The target is an SRPBCC domain-containing protein from Evansella, and the sequence shown may be one domain of it. Proteins of this family often enclose a hydrophobic cavity that receives small ligands. The binder is a minibinder of 77 residues, built from four helices joined by short loops. Structures and binding outcomes alike are computed from predicted complexes; nothing here has been measured.

Target sequence: MSDQPFVYEVYINAAPEELWRAMTDGEYTKKVVGAREYRSEWKTGATIESWMENGNIDGRGKILKIEPPELLVYNWNDIHLGDELEPSVITYKIEKTDSENVVKLTVTHENLLGRNTEFWPIVISDIKSYMETGKSMFGQPGSNFG
Starting binder sequence: SPMTKKEIKETKDFARSVLANPDDPDMKELKKVMYRYVKENMGLTEKQTLAMVDFAANDPESKKVMLLMILVRLNRQ

Backbone model:
């Protein structure tokens, strides 16, 4: 398996601060597919955890660098995979464009060590749908697939 | 060995049926489908694979995400 990072770039019709909230604030992160509430003190060195609706934590890491609303770098492990795997590293970079209401989001996922990245396009597309239309495209709250 | 066209169609149909009615899936078939996906597409140990499958089959949001990933991959074939 190659150690090449996963990189995904997308343009989203949102202000930088709006997208930042959509990726960090539980009011928003609970409304897209894969729904979790991310909890942290949101500073370099702080723990970041993903909380499930049932009150359990399913992922944990540390913030390596944070510059709201433009940059978040954190390491990460899913709890159910055990503690034998080194943490991966995830980067969110939000860049302004010439359009006031359009930003470029770049997600980088490194040190994968067998981790799958196919969920990123699914989740990021749902974030984009939520930001642009107010609705999840994959049946998040008030929707289903059947 | 690669999936046959029949197996691909059956797996897609099953994944779609669970996404449409997620509350009471055939758990044996669900775990079988997820296990194959995780085993073939993640570089995890057997212990980690089984843990991920058990977690995803029983967590509503992870179930949705994994079934969507399965459909996306099978649509490429």
């Amino acid at each position: 398996m190659s150690d090449q990072p996963f990189v995904y770039e997308v343009y989203i019709n949102a202000a930088p601060e709006e997208l930042w909230r959509a990726m960090t604030d539980g009011e928003y992160t609970k409304k897209v597919v894969g729904a979790r509430e991310y909890r942290s003190e949101w500073k370099t060195g702080a723990t970041i955890e993903s909380w499930m609706e049932n009150g359990n934590i399913d992922g944990r890491g540390k913030i390596l660098k944070i510059e709201p609303p433009e940059l978040l770098v954190y390491n990460w492990n899913d709890i159910h995979l055990g503690d034998e795997l080194e943490p991966s590293v995830i980067t969110y970079k939000i860049e302004k464009t010439d359009s006031e209401n359009v930003v470029k989001l770049t997600v980088t996922h490194e040190n994968l060590l067998g981790r799958n990245t196919e969920f990123w396009p699914i989740v990021i597309s749902d974030i984009k749908s939520y930001m642009e239309t107010g609705k999840s495209m994959f049946g998040q709250p008030g929707s289903n697939f059947g | 060995s690669p999936m046959t066209k029949k197996e691909i169609k059956e797996t897609k149909d099953f994944a779609r049926s669970v996404l449409a009615n997620p509350d009471d899936p055939d758990m044996k078939e669900l775990k079988k489908v997820m296990y194959r996906y995780v085993k073939e597409n993640m570089g995890l140990t057997e212990k980690q694979t089984l843990a991920m499958v058990d977690f995803a089959a029983n967590d509503p949001e992870s179930k949705k995400v994994m079934l969507l990933m399965i459909l996306v991959r099978l649509n490429r074939q």

The starting design sits on a surface made mostly of target loops, with a few strand and helix residues between them. Helix 4 of the binder supplies much of the contact. Its E61 hydrogen-bonds to the backbone of target G34 and packs on G34 and A35, S62 hydrogen-bonds to target R36, and V65 packs on target V33. Further along, L68 packs on target I122, F138 and F145, M69 on target E118, F119 and I122, and R73 forms a salt bridge with target E118. Helix 2 and the loop after it meet the target's 113–116 loop: Y37 hydrogen-bonds to N116 and E118, M42 packs on N116, and G43 pairs backbone to backbone with G114. In helix 3, M52 packs on target L81 and F55 on target M52, D58 and H80. D59, in the next loop, forms a salt bridge with target R36, and L19 in helix 1 packs on target F145. Each step below is compared with the working design, meaning the best design reached by that point.

The first step is L68Q, a single mutation in helix 4. In simulations of the complex with the target, the L68Q variant is predicted to bind far less favorably than the working design, and it is dropped. L68 packs on target I122, F138 and F145, all hydrophobic. For Q68 the prediction gives no reliable placement, so its contacts cannot be read. A polar amide is probably a poor match for these three side chains.

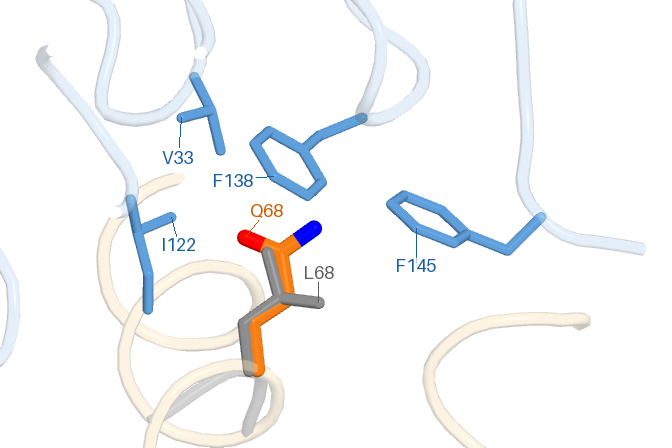
L68Q laid onto the earlier design's pose, with the old side chain gray, the new one orange and target residues V33, I122, F138 and F145 blue. Dashes in these pictures mark polar contacts in a single prediction; the text counts only contacts that most of the models share.

The next step joins two helix 4 mutations, V65A/L68V. The modelled outcome is a binder likely much looser than the working design, which stays unchanged. Before the change, V65 packs on target V33 and L68 on target I122, F138 and F145. Both replacements remain hydrophobic but are smaller, so lost contact area is a likely reason. The predicted pose is again too uncertain to show what the new side chains touch, and the two mutations cannot be separated.

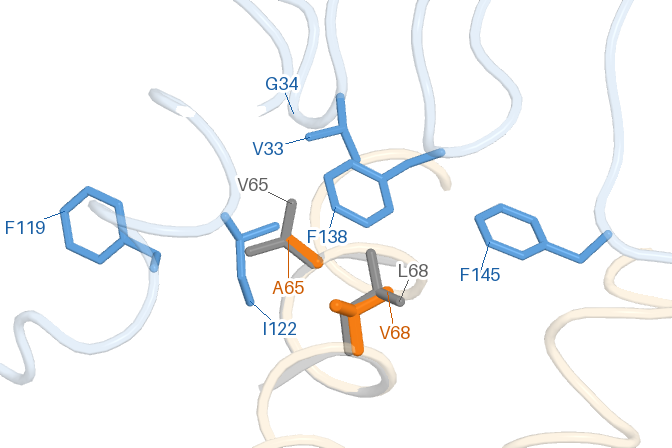
V65A/L68V laid onto the earlier design's pose, near target V33, G34, F119, I122, F138 and F145.

L44E follows, in the loop between helices 2 and 3. Scoring L44E suggests poorer predicted binding to the target, and the working design keeps its leucine. L44 has only a slight contact with target G114, and E44 has no lasting contact at all. Binder M52 also loses its packing on target L81. The added negative charge finds no partner on the target, which may be part of the cost.

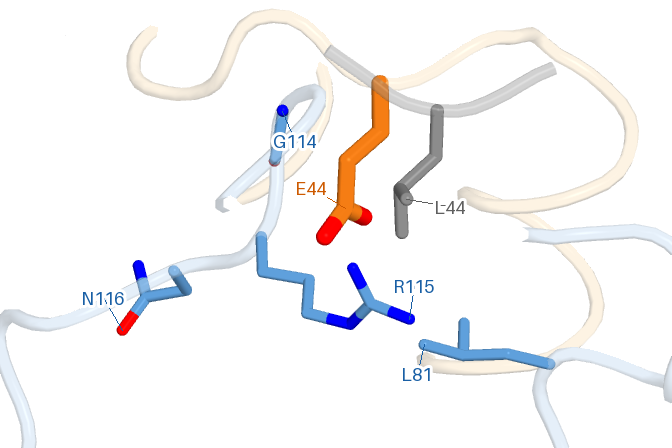
L44E in the loop after helix 2, near target L81, G114, R115 and N116.

Q48F changes a residue in helix 3. Where Q48F is made, this binder's predicted affinity falls sharply, and the mutation is not kept. Q48 lies at the edge of the interface, only grazing target L81, E84 and L85. The model does not settle on a dependable position for F48, so no new contact can be described. The much larger aromatic ring may simply not fit here.

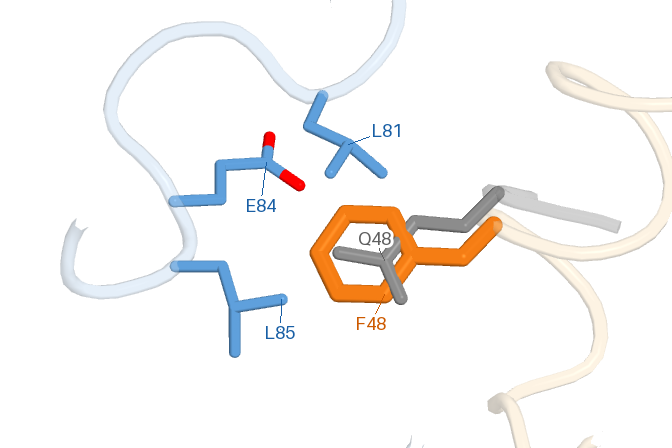
Q48F in helix 3, near target L81, E84 and L85.

M52K, also in helix 3, comes next. In simulations of the complex with the target, the M52K variant is predicted to bind more favorably than the working design and so replaces it. M52 packs on target L81. K52 instead forms a salt bridge with target D78 and packs on target H80. A positive charge facing an aspartate is a likely source of the gain, since methionine can offer no such pairing.

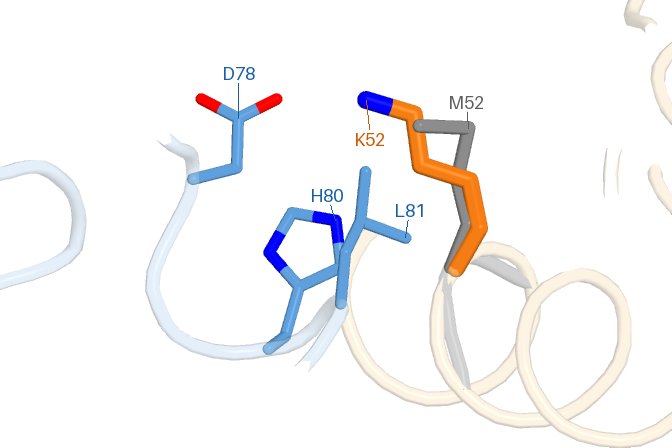
M52K in helix 3, near target D78, H80 and L81.

The following step pairs G43N, in the loop after helix 2, with K52M, which restores the original methionine in helix 3. For G43N/K52M the computed outcome is a binder likely looser than the working design, so G43 and K52 both stay. G43 pairs backbone to backbone with target G114, whereas N43 only brushes target L113 and G114. M52 packs on target H80 and L81 but gives up the salt bridge with target D78. Binder L19 also loses its packing on target F145. Loss of the charge pairing is a plausible contributor, but the two mutations are not isolated from each other.

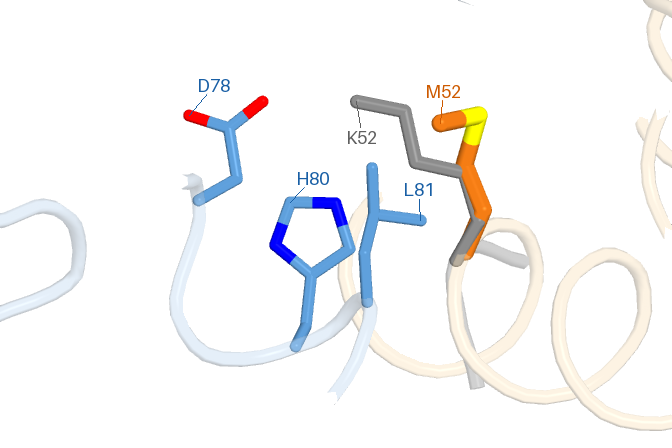
K52M, from the G43N/K52M variant, near target D78, H80 and L81.

E61Q/V72T changes two helix 4 residues. Scoring E61Q/V72T suggests better predicted binding to the target, and both mutations are carried forward. E61 hydrogen-bonds to the backbone of target G34 and packs on G34 and A35. Q61 keeps all of this and adds a hydrogen bond to the backbone of A35. At position 72, valine and threonine alike make only marginal contact with target I122. Elsewhere, binder K52 gains a hydrogen bond to target H80. The extra hydrogen bonds may help, though the share due to each mutation is unknown.

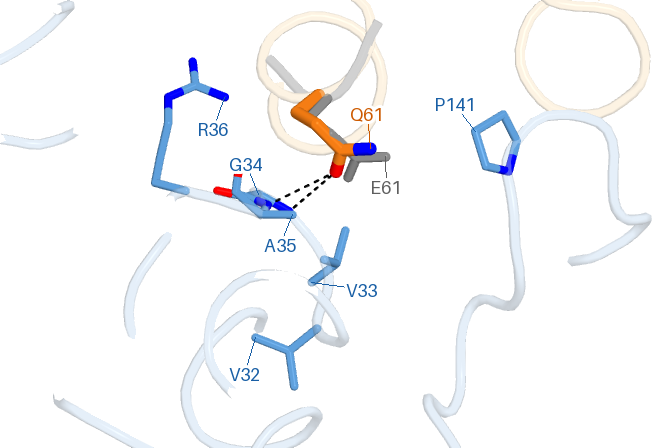
E61Q, from the E61Q/V72T variant, near target V32, V33, G34, A35, R36 and P141.

L44R/L68R places one arginine in the loop after helix 2 and another in helix 4. Where L44R/L68R is made, this binder's predicted affinity drops steeply, and the working design is retained. R44 gains contacts, packing on target L85 and hydrogen-bonding to the backbone of L113. R68 still packs on target F138 and F145 but loses I122. L19 no longer packs on target F145, G43 loses its backbone pairing with G114, and Q61 loses its hydrogen bond to the backbone of G34. A charged side chain among hydrophobic residues at position 68 is a likely part of the problem, although the pair does not isolate it.

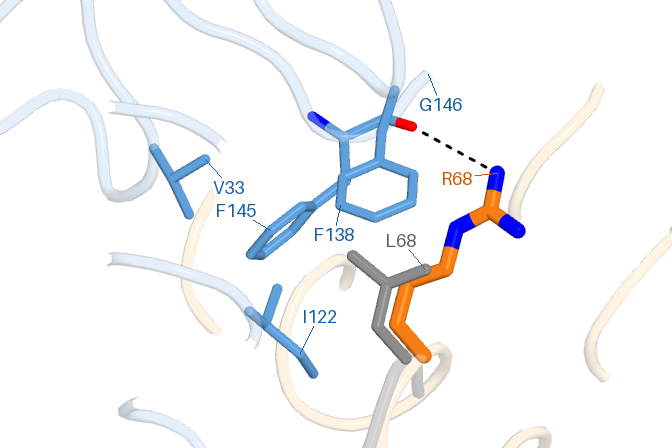
L68R, from the L44R/L68R variant, near target V33, I122, F138, F145 and G146.

M27Q is a single mutation in helix 2. In simulations of the complex with the target, the M27Q variant is predicted to bind about as favorably as the working design, which is left as it was. Neither M27 nor Q27 has a lasting contact with the target. That distance from the interface probably explains why a change from hydrophobic to polar makes so little difference.

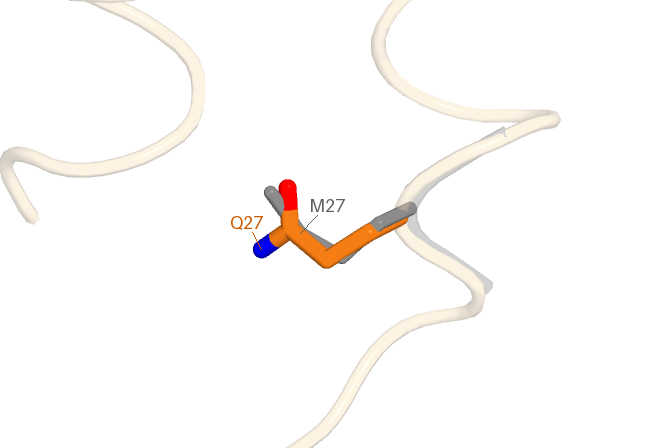
M27Q in helix 2, with no target residue close enough to be drawn.

L19A/K64G trims two side chains, one in helix 1 and one in helix 4. The modelled result is a binder likely looser than the working design, so neither mutation is adopted. A19 still packs on target F145, as L19 does. The change at position 64 is greater: K64 packs on target V33 and F138 and hydrogen-bonds to the backbone of F138, while G64 is left with a faint contact to F145. Binder Q61 also loses its hydrogen bond to the backbone of A35, and M69 its packing on I122. Removing the lysine side chain probably costs contact, but the variant does not separate the two positions.

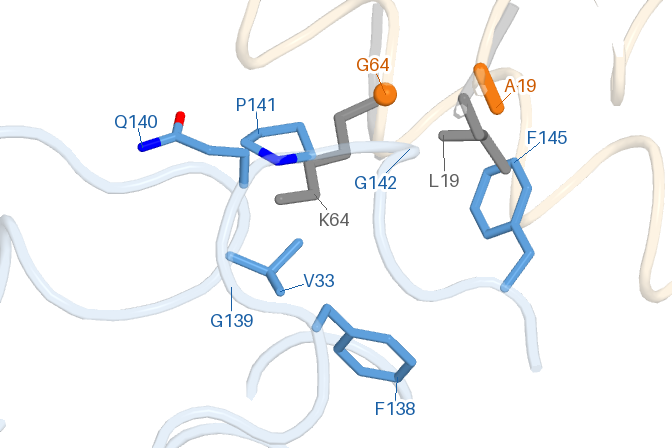
L19A/K64G, near target V33, F138, G139, Q140, P141, G142 and F145.

L68W/M69N alters neighboring residues in helix 4. Scoring L68W/M69N suggests poorer predicted binding to the target, and the working design keeps L68 and M69. W68 packs on the same three target residues as L68: I122, F138 and F145. N69 packs only on target E118, where M69 also reaches F119 and I122. Binder V65 gains packing on F119, but Q61 loses its hydrogen bond to the backbone of A35 and K64 its hydrogen bond to the backbone of F138. Replacing a hydrophobic side chain with a small polar one at position 69 may contribute, though tryptophan's effect cannot be told apart from it.

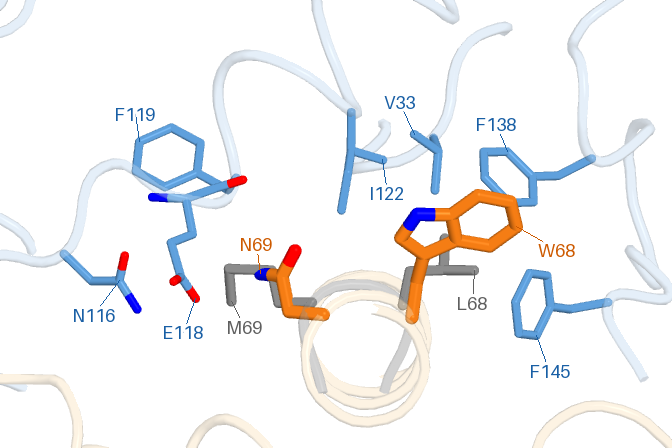
L68W/M69N in helix 4, near target V33, N116, E118, F119, I122, F138 and F145.

Q61Y returns to the start of helix 4. Where Q61Y is made, this binder's predicted affinity slips, and glutamine remains. Q61 hydrogen-bonds to the backbone of target G34 and A35 and packs on both. Y61 packs on G34 and F138 and hydrogen-bonds to target D126, but both backbone hydrogen bonds are gone. V65 gains packing on F119 and I122, while L19 loses F145, K52 its hydrogen bond to H80, and S62 its hydrogen bond to R36. The bulkier tyrosine seems to gain less than these losses cost.

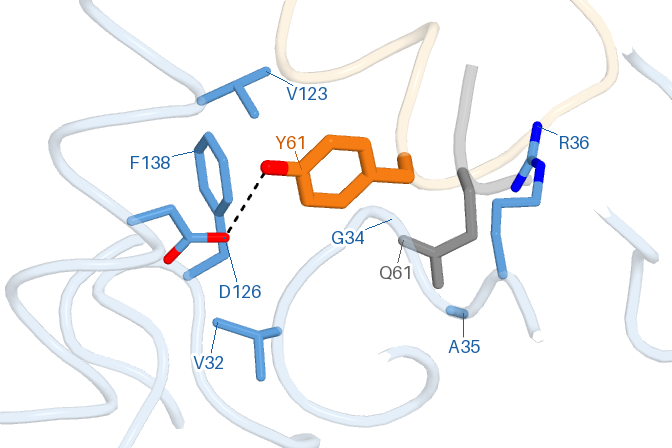
Q61Y in helix 4, near target V32, G34, A35, R36, V123, D126 and F138.

L44F/D59V changes two loop residues, one on each side of helix 3. In simulations of the complex with the target, the L44F/D59V variant is predicted to bind less favorably than the working design and is set aside. L44 only skims target L81 and G114, while F44 packs on L81, G114 and R115. D59 forms a salt bridge with target R36 and packs on target M52; V59 keeps only the packing. K52 gains a salt bridge with D78, but L19 loses its contact with F145 and Q61 its hydrogen bond to the backbone of A35. Losing the negative charge opposite R36 is a plausible cost, not an isolated one.

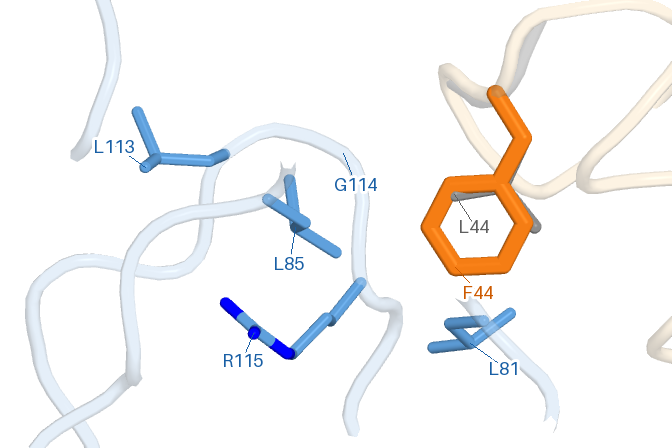
L44F, from the L44F/D59V variant, near target L81, L85, L113, G114 and R115.

M42F is a single mutation in the loop after helix 2. The computed outcome is a binder likely tighter than the working design, and F42 is carried forward. M42 packs on target N116; F42 packs on N116 and R115. This comes with losses elsewhere, as L19 gives up its packing on F145 and Y37 its hydrogen bond to N116. The larger side chain's wider contact may help, though the contacts alone do not show why it outweighs those losses.

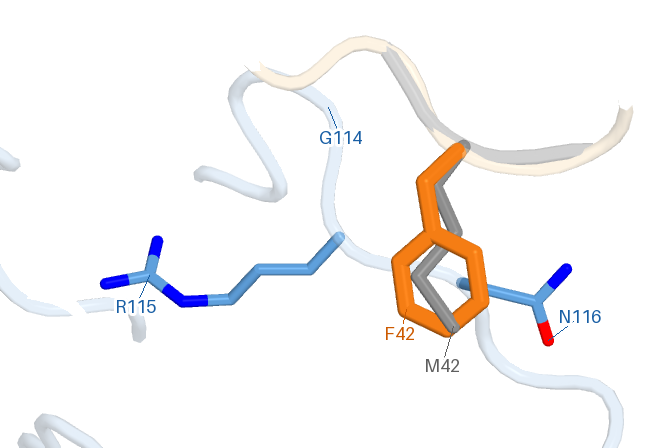
M42F in the loop after helix 2, near target G114, R115 and N116.

F42L tests another hydrophobic side chain at the same position. Scoring F42L suggests essentially unchanged predicted binding to the target, so the working design stays with F42. L42 packs on N116 but not R115, and the backbone hydrogen bond from binder N41 to N116 disappears. In return, Y37 regains its hydrogen bond to N116, V65 packs on F119, and M69 packs on N116. These gains and losses may roughly cancel.

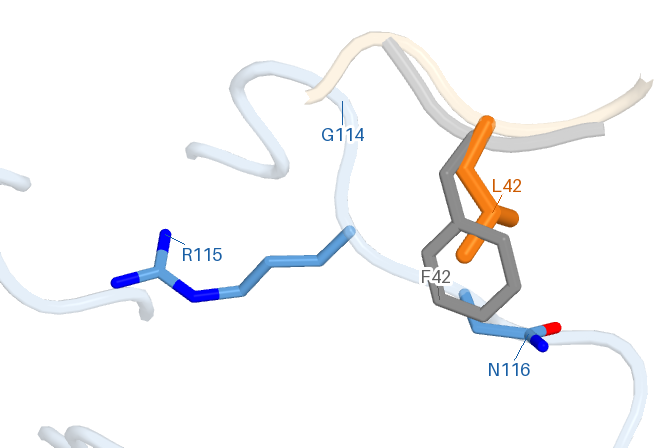
F42L in the loop after helix 2, near target G114, R115 and N116.

F42E/Q48D introduces two acidic residues, one in the loop after helix 2 and one in helix 3. Where F42E/Q48D is made, this binder's predicted affinity falls heavily, and neither mutation is kept. E42 hydrogen-bonds to target N116 and packs on it but loses R115. D48 packs on target L81, where Q48 only touches L81 and L85 lightly. L19 regains F145 and Y37 regains N116, yet N41 loses its backbone hydrogen bond to N116, and K52 loses both its hydrogen bond to H80 and its packing on L81. Exchanging a hydrophobic ring for a charged group may hurt at position 42, but the share of each mutation is unresolved.

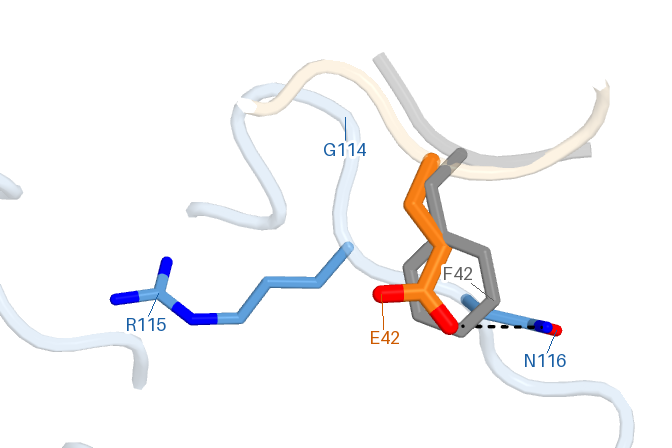
F42E, from the F42E/Q48D variant, near target G114, R115 and N116.

R73Y lies toward the end of helix 4. In simulations of the complex with the target, the R73Y variant is predicted to bind about as favorably as the working design, which keeps its arginine. R73 forms a salt bridge with target E118, while Y73 makes no lasting contact. Y37 also loses its hydrogen bond to E118. The contacts do not explain why these losses carry so little predicted cost.

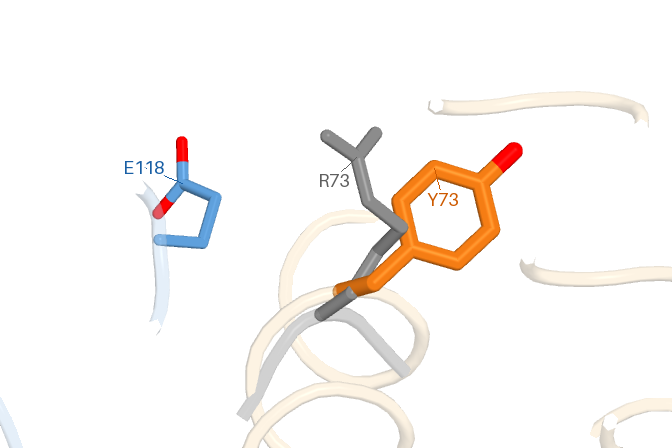
R73Y in helix 4, near target E118.

The best design overall is therefore the one carrying M42F/M52K/E61Q/V72T relative to the start, and its predicted binding is far better than that of the starting design.

Final binder sequence: SPMTKKEIKETKDFARSVLANPDDPDMKELKKVMYRYVKENFGLTEKQTLAKVDFAANDPQSKKVMLLMILTRLNRQ

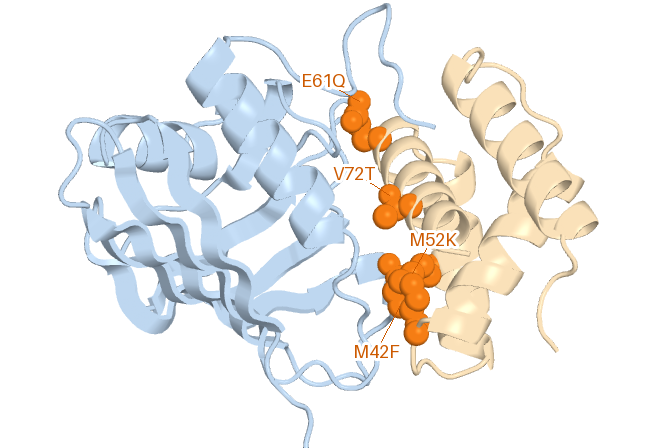
The whole final complex, with the target pale blue, the binder pale orange and the side chains that differ from the start shown as orange spheres.

Taken together, the predictions favor a binder that matches each part of this surface with a different kind of side chain. Position 68 faces target I122, F138 and F145 and favors leucine. Glutamine alone is strongly unfavorable there, and valine, arginine and tryptophan each appear only in weaker pairs, so their separate effects remain open. Its neighbors V65 and M69 also supply hydrophobic contact, but they too were changed only in pairs.

Position 52, near target D78 and H80, favors lysine over methionine. The direct exchange supports this, and the paired reversal agrees with it. In the final model K52 hydrogen-bonds to H80 and packs on H80 and L81, so its benefit need not rest on a lasting salt bridge with D78.

Position 61 favors a side chain that can hydrogen-bond to the backbone of G34 and A35. Glutamine does this and is predicted to be better than tyrosine; its advantage over glutamate was seen only together with V72T. Position 42, against R115 and N116, favors a hydrophobic residue. Phenylalanine is predicted to improve on methionine, leucine does about as well as phenylalanine, and glutamate appears only in a much weaker pair.

Other positions call for caution. Glutamate at 44 and phenylalanine at 48 are each unfavorable alone, and no replacement tried at either position helped. G43, D59 and K64 make contacts that look worth keeping, although the evidence for each comes from paired mutations. The salt bridge from R73 to E118 appears dispensable, and position 27, away from the target, tolerates a polar residue. The main things to avoid are polar groups placed against the hydrophobic patch around I122 and F138, and extra bulk where a side chain already reaches the target's backbone.